# Designing a nanobody against a DUF5615 domain-containing protein from Chloroflexota

Target sequence: MKEEDNKTPPKLLLDEHIWLYLAKLLREQGFDVTHVNEVDLVATPDNKIMEYAISKKMAVVTFNIKDYIPLAIQYVEDGKEHYGVVVSKELSRGELQKRVIKLLKNVTAEELMNSVRYL

Starting nanobody, numbered sequentially like the target: QVQLQESGGGLVQPGGSLRLSCAASGTISDILLMGWYRQAPGKERELVASISSRGKIYYAESVEGRFTISRDNVKNTLYLQMNSLKPEDTAMYYCRDFFGGSWGQGTQVTVSS

Computed backbone of the complex, before any changes:
Amino acid sequence: MKEEDNKTPPKLLLDEHIWLYLAKLLREQGFDVTHVNEVDLVATPDNKIMEYAISKKMAVVTFNIKDYIPLAIQYVEDGKEHYGVVVSKELSRGELQKRVIKLLKNVTAEELMNSVRYL
Amino acid sequence: QVQLQESGGGLVQPGGSLRLSCAASGTISDILLMGWYRQAPGKERELVASISSRGKIYYAESVEGRFTISRDNVKNTLYLQMNSLKPEDTAMYYCRDFFGGSWGQGTQVTVSS
Repeated sequence: MKEEDNKTPPKLLLDEHIWLYLAKLLREQGFDVTHVNEVDLVATPDNKIMEYAISKKMAVVTFNIKDYIPLAIQYVEDGKEHYGVVVSKELSRGELQKRVIKLLKNVTAEELMNSVRYL
Repeated sequence: QVQLQESGGGLVQPGGSLRLSCAASGTISDILLMGWYRQAPGKERELVASISSRGKIYYAESVEGRFTISRDNVKNTLYLQMNSLKPEDTAMYYCRDFFGGSWGQGTQVTVSS
């Protein structure tokens, strides 16, 4: 059984600066969302977070635009795959929740592969 | 907003050549990374080649030495020159802007005797 339906919402890994409770809120709505705190990746280098996300077929959601955009581009330039990187400047909790839900409802896992999106 | 349109596909014999074009509706010099993907029936899309705005190029191992990616910022067009074509190159070919997330509708390349 393949999880990668053409229409499947992406799986998300929220980095440490994102509101921790958001992952639980989104899981209660049926989405596959994990926070790095829940898998003991707090204070972990960005490349290690990317490696973990790839191993679990997850897109990374982060406020760290400066570091993650070049990392995501480098993967593709080097012929490596990733499952997407979603970046944003810092947002209020309500706006963050609204935009992440919009992403999950409108972008498929396939569409997000090897790409960078702004939230 | 950049819209992408692929062209140049067709039916070709093994050993032949085709040149694919991807015309952009806007300025491609602002696009940090563009590339070509392909998808054969029943297979996942795979990255074939990419080129950054600074000219760094990647090729998949299966096409290296046979395919050449280039971009023309004046004409706002991305190209894929495909030489020494093989039946396994048969696929729908797609152009992509990595930040815009857009896919074109694709152009079919069929390599058969």

Every structure and binding effect here comes from computational prediction, not measurement.

## F to W at position 98

Problem: The starting design has no reliable pose, so its contacts are unknown. What happens when the binder's CDR3 changes from F to W at position 98?

Solution: Predicted affinity decreases, and the larger ring brings no dependable pose.

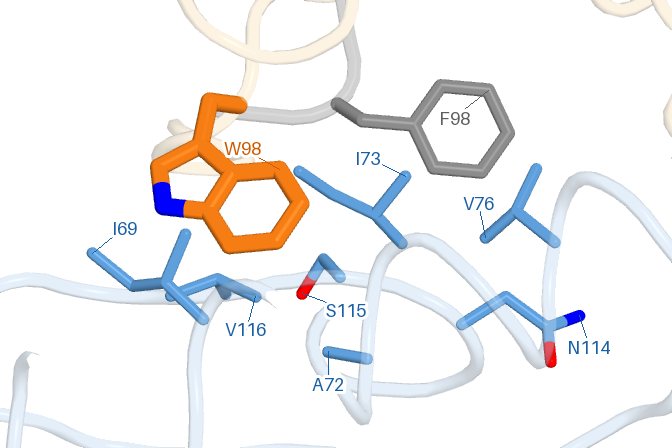
F to W at position 98 near target I73, V76 and N114, with the old side chain gray, the new orange and target residues blue. Here and below, any dashes link polar atoms that lie close in one sampled model; only those that persist from model to model count as bonds in the text.

## K to Y at position 56

Problem: How does the starting design fare with K to Y at position 56, in CDR2?

Solution: The mutant ranks lower. Tyrosine removes a positive charge, but the placement is too uncertain to explain the result.

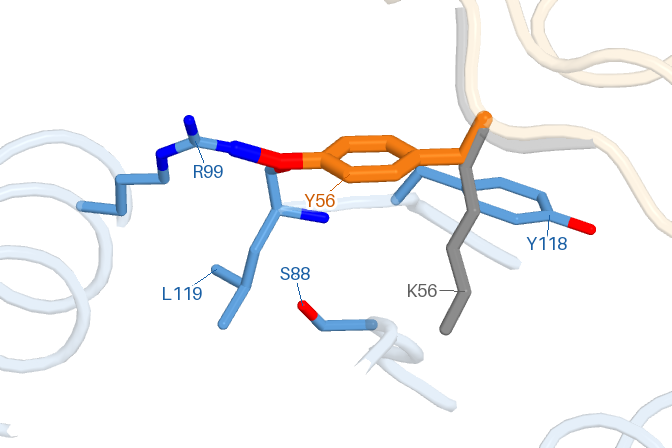
K to Y at position 56 near target R99 and Y118, with the old binder laid onto the new pose.

## F to M at position 98

Problem: What about a flexible side chain, with F to M at position 98?

Solution: The calculation disfavors methionine, and the pose remains unsettled.

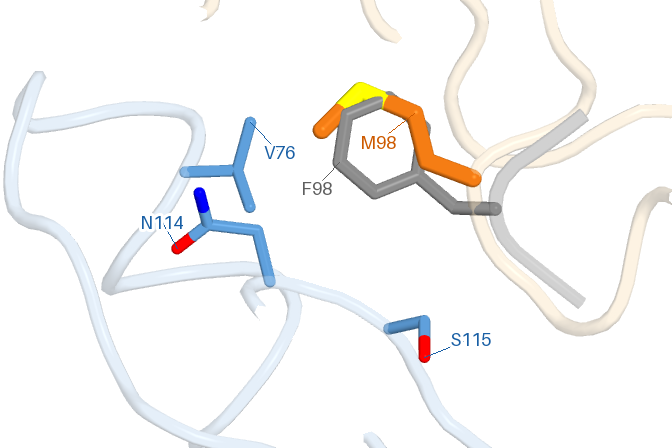
F to M at position 98 near target V76, N114 and S115.

## L to F at position 33

Problem: Does CDR1 benefit from the added bulk of L to F at position 33?

Solution: Predicted affinity decreases, with no trustworthy contacts to show why.

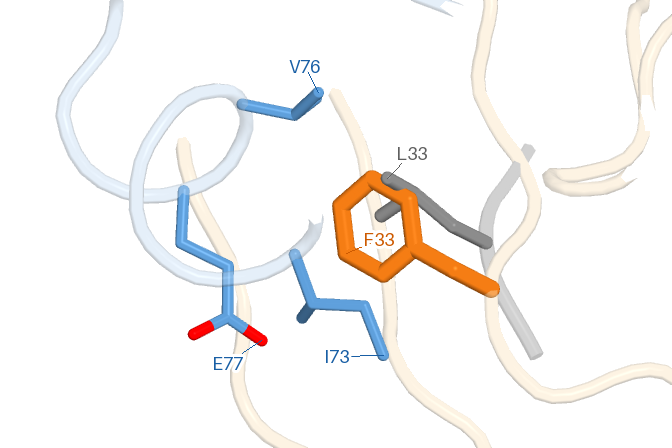
L to F at position 33 near target I73, V76 and E77.

## Y to T at position 58, R to V at position 96

Problem: Y to T at position 58 shrinks a CDR2 residue, while R to V at position 96 removes a CDR3 charge. How does the pair do?

Solution: It ranks below the start, still without a reliable pose.

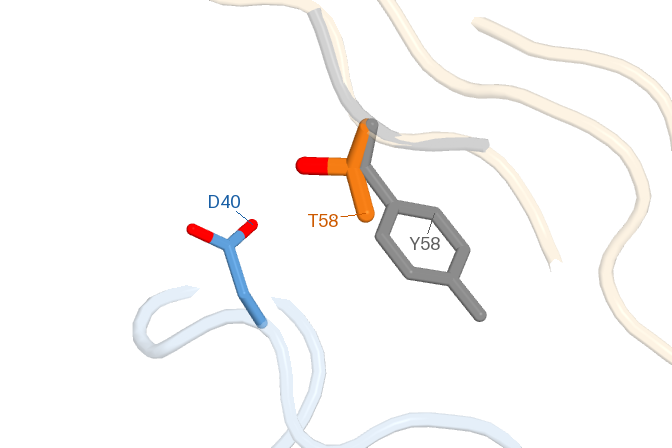
Y to T at position 58 near target D40, with the old binder laid onto the new pose.

## Y to R at position 58, R to E at position 96

Problem: What if Y to R at position 58 adds a charge and R to E at position 96 reverses one?

Solution: This pair is disfavored by the calculation, and its placement is uncertain too.

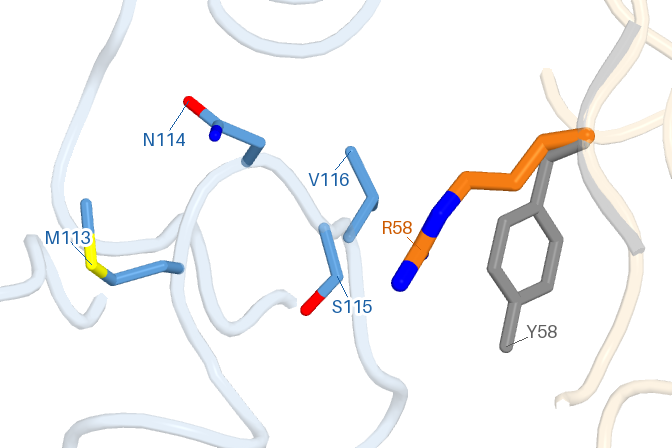
Y to R at position 58 near target M113 to V116, with the old binder laid onto the new pose.

## R to Y at position 96, F to S at position 98

Problem: Can CDR3's ring move, through R to Y at position 96 and F to S at position 98?

Solution: Predicted affinity decreases, and no convincing pose emerges.

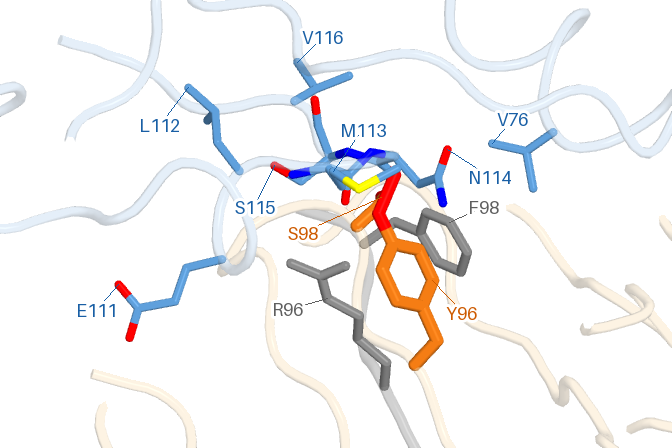
R to Y at position 96 and F to S at position 98 near target V76 and E111 to V116.

## F to H at position 98

Problem: How does a smaller, polar ring fare, with F to H at position 98?

Solution: Predicted affinity increases greatly, and this mutant becomes the working design. In a now credible pose, H98 rests against target V76 and N114, and its backbone hydrogen-bonds to that of V116. Histidine may suit a spot bordered by both greasy and polar side chains.

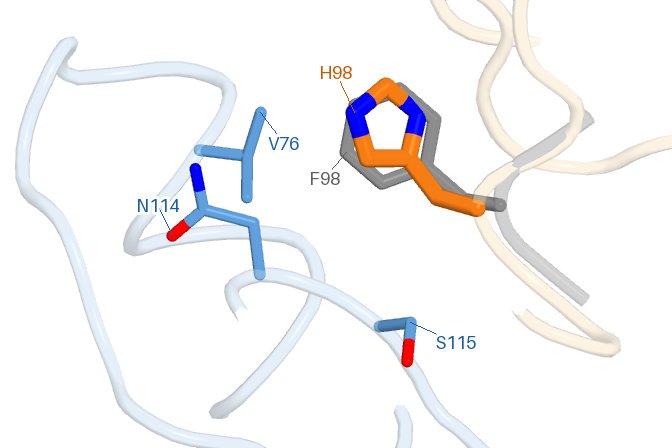
F to H at position 98 near target V76, N114 and S115.

## H to F at position 98, G to S at position 101

Problem: Binder H98 contacts V76, N114 and V116, while G101 grazes target E111, S115 and R117. What follows from H to F at position 98 with G to S at position 101?

Solution: The mutant ranks far lower and loses its defined pose. Restoring phenylalanine could explain this, since the start also lacked a pose, but serine's effect is not isolated.

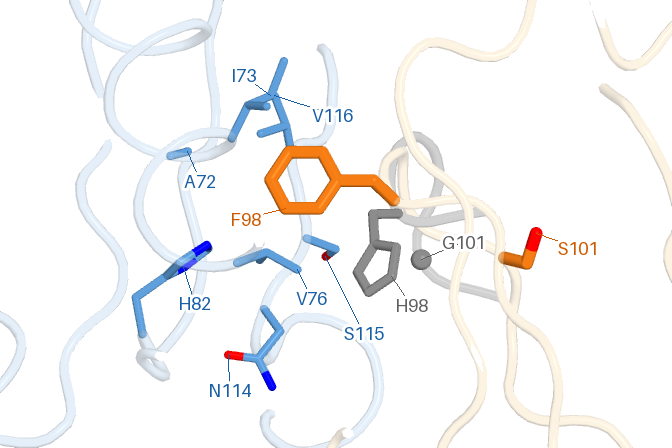
H to F at position 98 and G to S at position 101 near target V76, N114 and V116.

## G to R at position 100, G to A at position 101

Problem: Binder G100 hydrogen-bonds through its backbone to target V116 and R117, and G101 makes only glancing contact. What do G to R at position 100 and G to A at position 101 do?

Solution: The calculation favors the pair, and both join the working design. A101 settles against R117, although R100 loses glycine's hydrogen bonds and only brushes V116, and binder Y58 leaves target D78. Replacing glycines may steady the loop, but neither change can be credited alone.

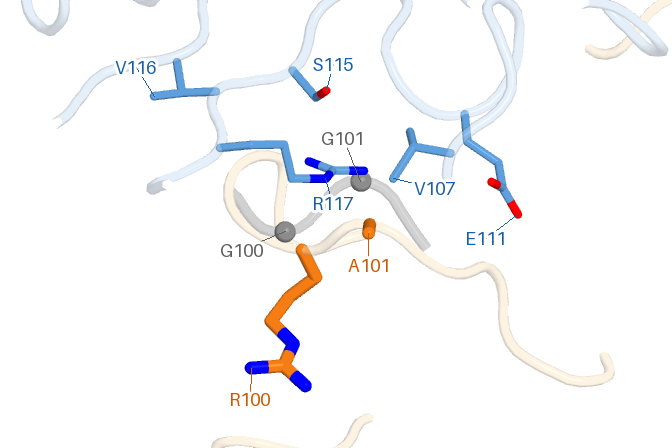
G to R at position 100 and G to A at position 101 near target E111, V116 and R117.

## S to R at position 102

Problem: Binder S102, in CDR3, just reaches target E111. How does S to R at position 102 compare?

Solution: Predicted affinity increases, so the working design gains R102. It only skims target N106 and E111. Attraction to the nearby glutamate is plausible, though these faint contacts explain little.

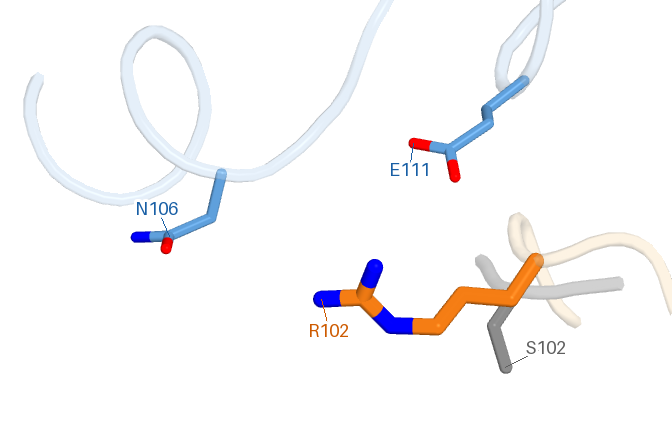
S to R at position 102 near target N106 and E111.

## R to S at position 54, H to F at position 98

Problem: Binder R54, in CDR2, forms a salt bridge with target E77, and H98 lies against V76 and N114. What about R to S at position 54 with H to F at position 98?

Solution: This mutant ranks much lower. S54 hardly reaches E77, and binder W103 loses its hydrogen bond to target E110. F98 keeps histidine's contacts, so phenylalanine can fit here. The missing salt bridge may matter, but the changes cannot be separated.

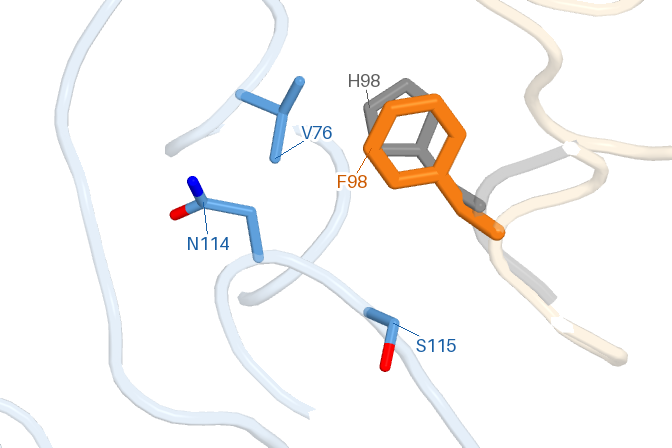
H to F at position 98 near target V76, N114 and S115.

## Y to E at position 58

Problem: In the working design, Y58 again leans on target D78, along with G79. What is the effect of Y to E at position 58?

Solution: Predicted affinity decreases sharply, and the pose becomes unreliable. Glutamate probably sacrifices the ring's packing while bringing negative charge to an acidic patch.

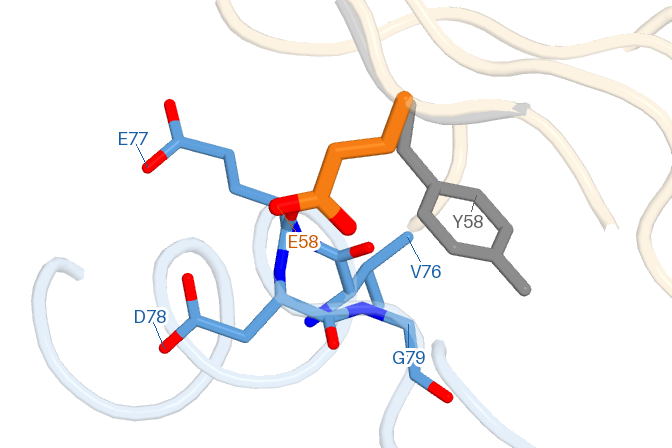
Y to E at position 58 near target E77, D78 and G79, with the mutant laid onto the earlier pose.

## Y to S at position 58, R to A at position 96

Problem: Binder Y58 covers D78 and G79, and R96 hydrogen-bonds to the target backbone at E111 and M113. How do Y to S at position 58 and R to A at position 96 fare?

Solution: The calculation strongly disfavors them and finds no dependable pose. Short side chains probably cannot reach these partners, though either change could be responsible.

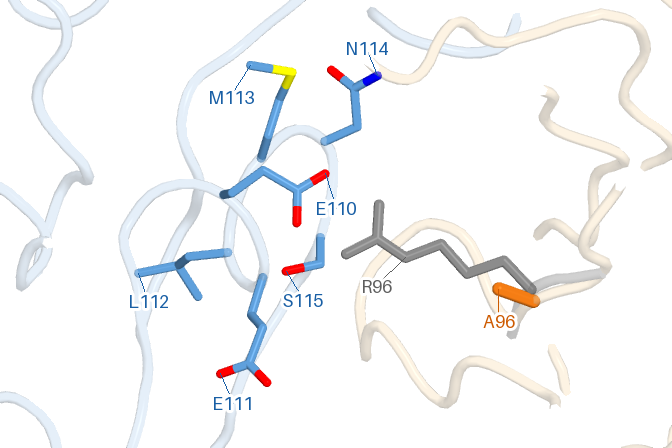
R to A at position 96 near target E111 and M113, with the mutant laid onto the earlier pose.

## K to H at position 56

Problem: Binder K56 lies along target E77 and forms a salt bridge with D78. Does K to H at position 56 help?

Solution: The mutant ranks far lower, with an uncertain pose. Histidine, shorter and mostly neutral, likely cannot sustain the salt bridge.

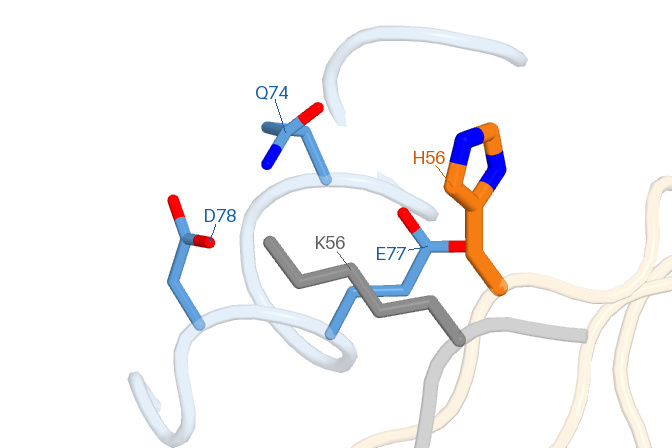
K to H at position 56 near target Q74, E77 and D78.

## H to I at position 98

Problem: Binder H98 meets both nonpolar V76 and polar N114. What happens with H to I at position 98?

Solution: Predicted affinity decreases greatly, and no reliable pose remains. Branched, nonpolar isoleucine may fit this mixed site less well than a small polar ring.

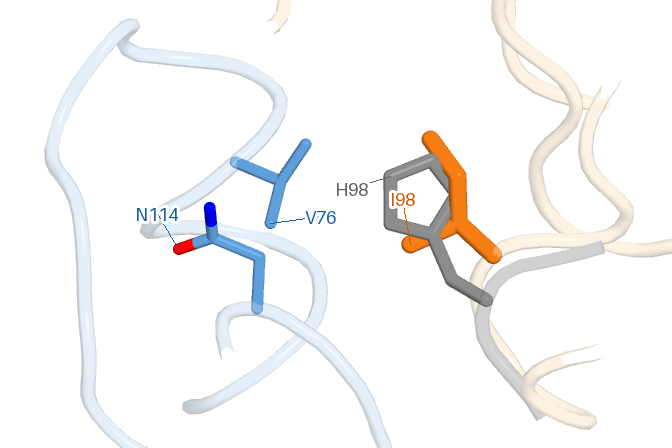
H to I at position 98 near target V76 and N114.

## F to G at position 99

Problem: Binder F99, in CDR3, nestles against target I69, I73 and V116. How does F to G at position 99 turn out?

Solution: It is heavily disfavored by the calculation, and the pose is lost. Glycine presumably leaves this hydrophobic patch uncovered and loosens the loop.

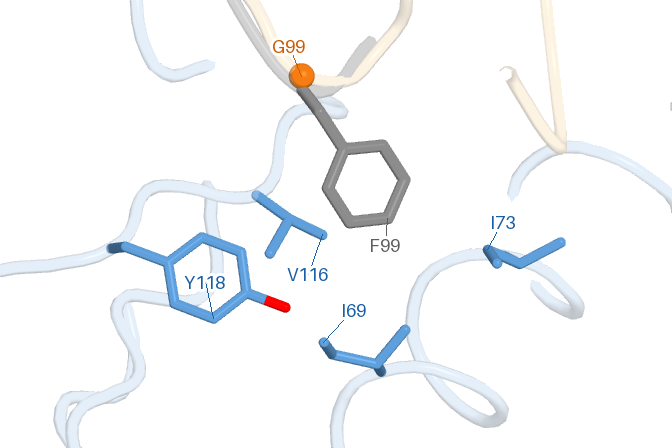
F to G at position 99 near target I69, I73 and V116, with the mutant laid onto the earlier pose.

## R to P at position 100

Problem: Binder R100 only brushes target V116. What does R to P at position 100 do?

Solution: The mutant ranks much lower. P100 still grazes V116, but binder L32, A101 and W103 lose their respective interactions with target I73, E111 and E110. Proline's constrained backbone may reshape CDR3 and shift the binder.

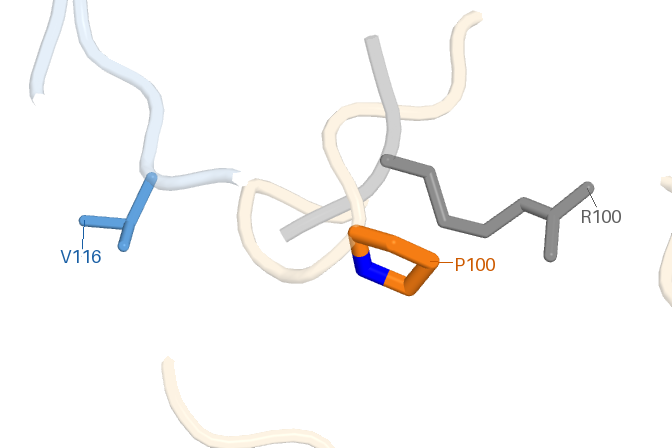
R to P at position 100 near target V116.

## The final design

The best design carries H98, R100, A101 and R102. It ranks far above the start, with a confidently predicted interface.

Final sequence: QVQLQESGGGLVQPGGSLRLSCAASGTISDILLMGWYRQAPGKERELVASISSRGKIYYAESVEGRFTISRDNVKNTLYLQMNSLKPEDTAMYYCRDHFRARWGQGTQVTVSS

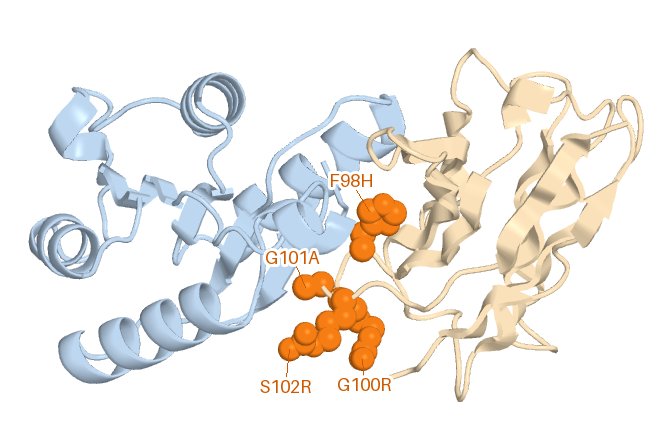
The final complex, with the target pale blue, the binder pale orange and changed side chains as orange spheres.

## What this target wants

The predictions favor hydrophobic cover for target I69, I73, V76 and V116, supplied by binder F99, L32 and L33. Beside it, position 98 does best with histidine, against V76 and N114.

The acidic E77 and D78 suit long, positive side chains at binder positions 54 and 56, flanked by S52's hydrogen bond and Y58's ring. Binder R96 reaches the backbone of E111 and M113, while framework Y37 engages N114, and R45 and W103 engage E110. Arginine is favored at 102, as is R100 paired with A101, which finally rests on E111.

The calculations argue against histidine at 56, glutamate at 58, glycine at 99, proline at 100, and the nonpolar or larger side chains tried at 98.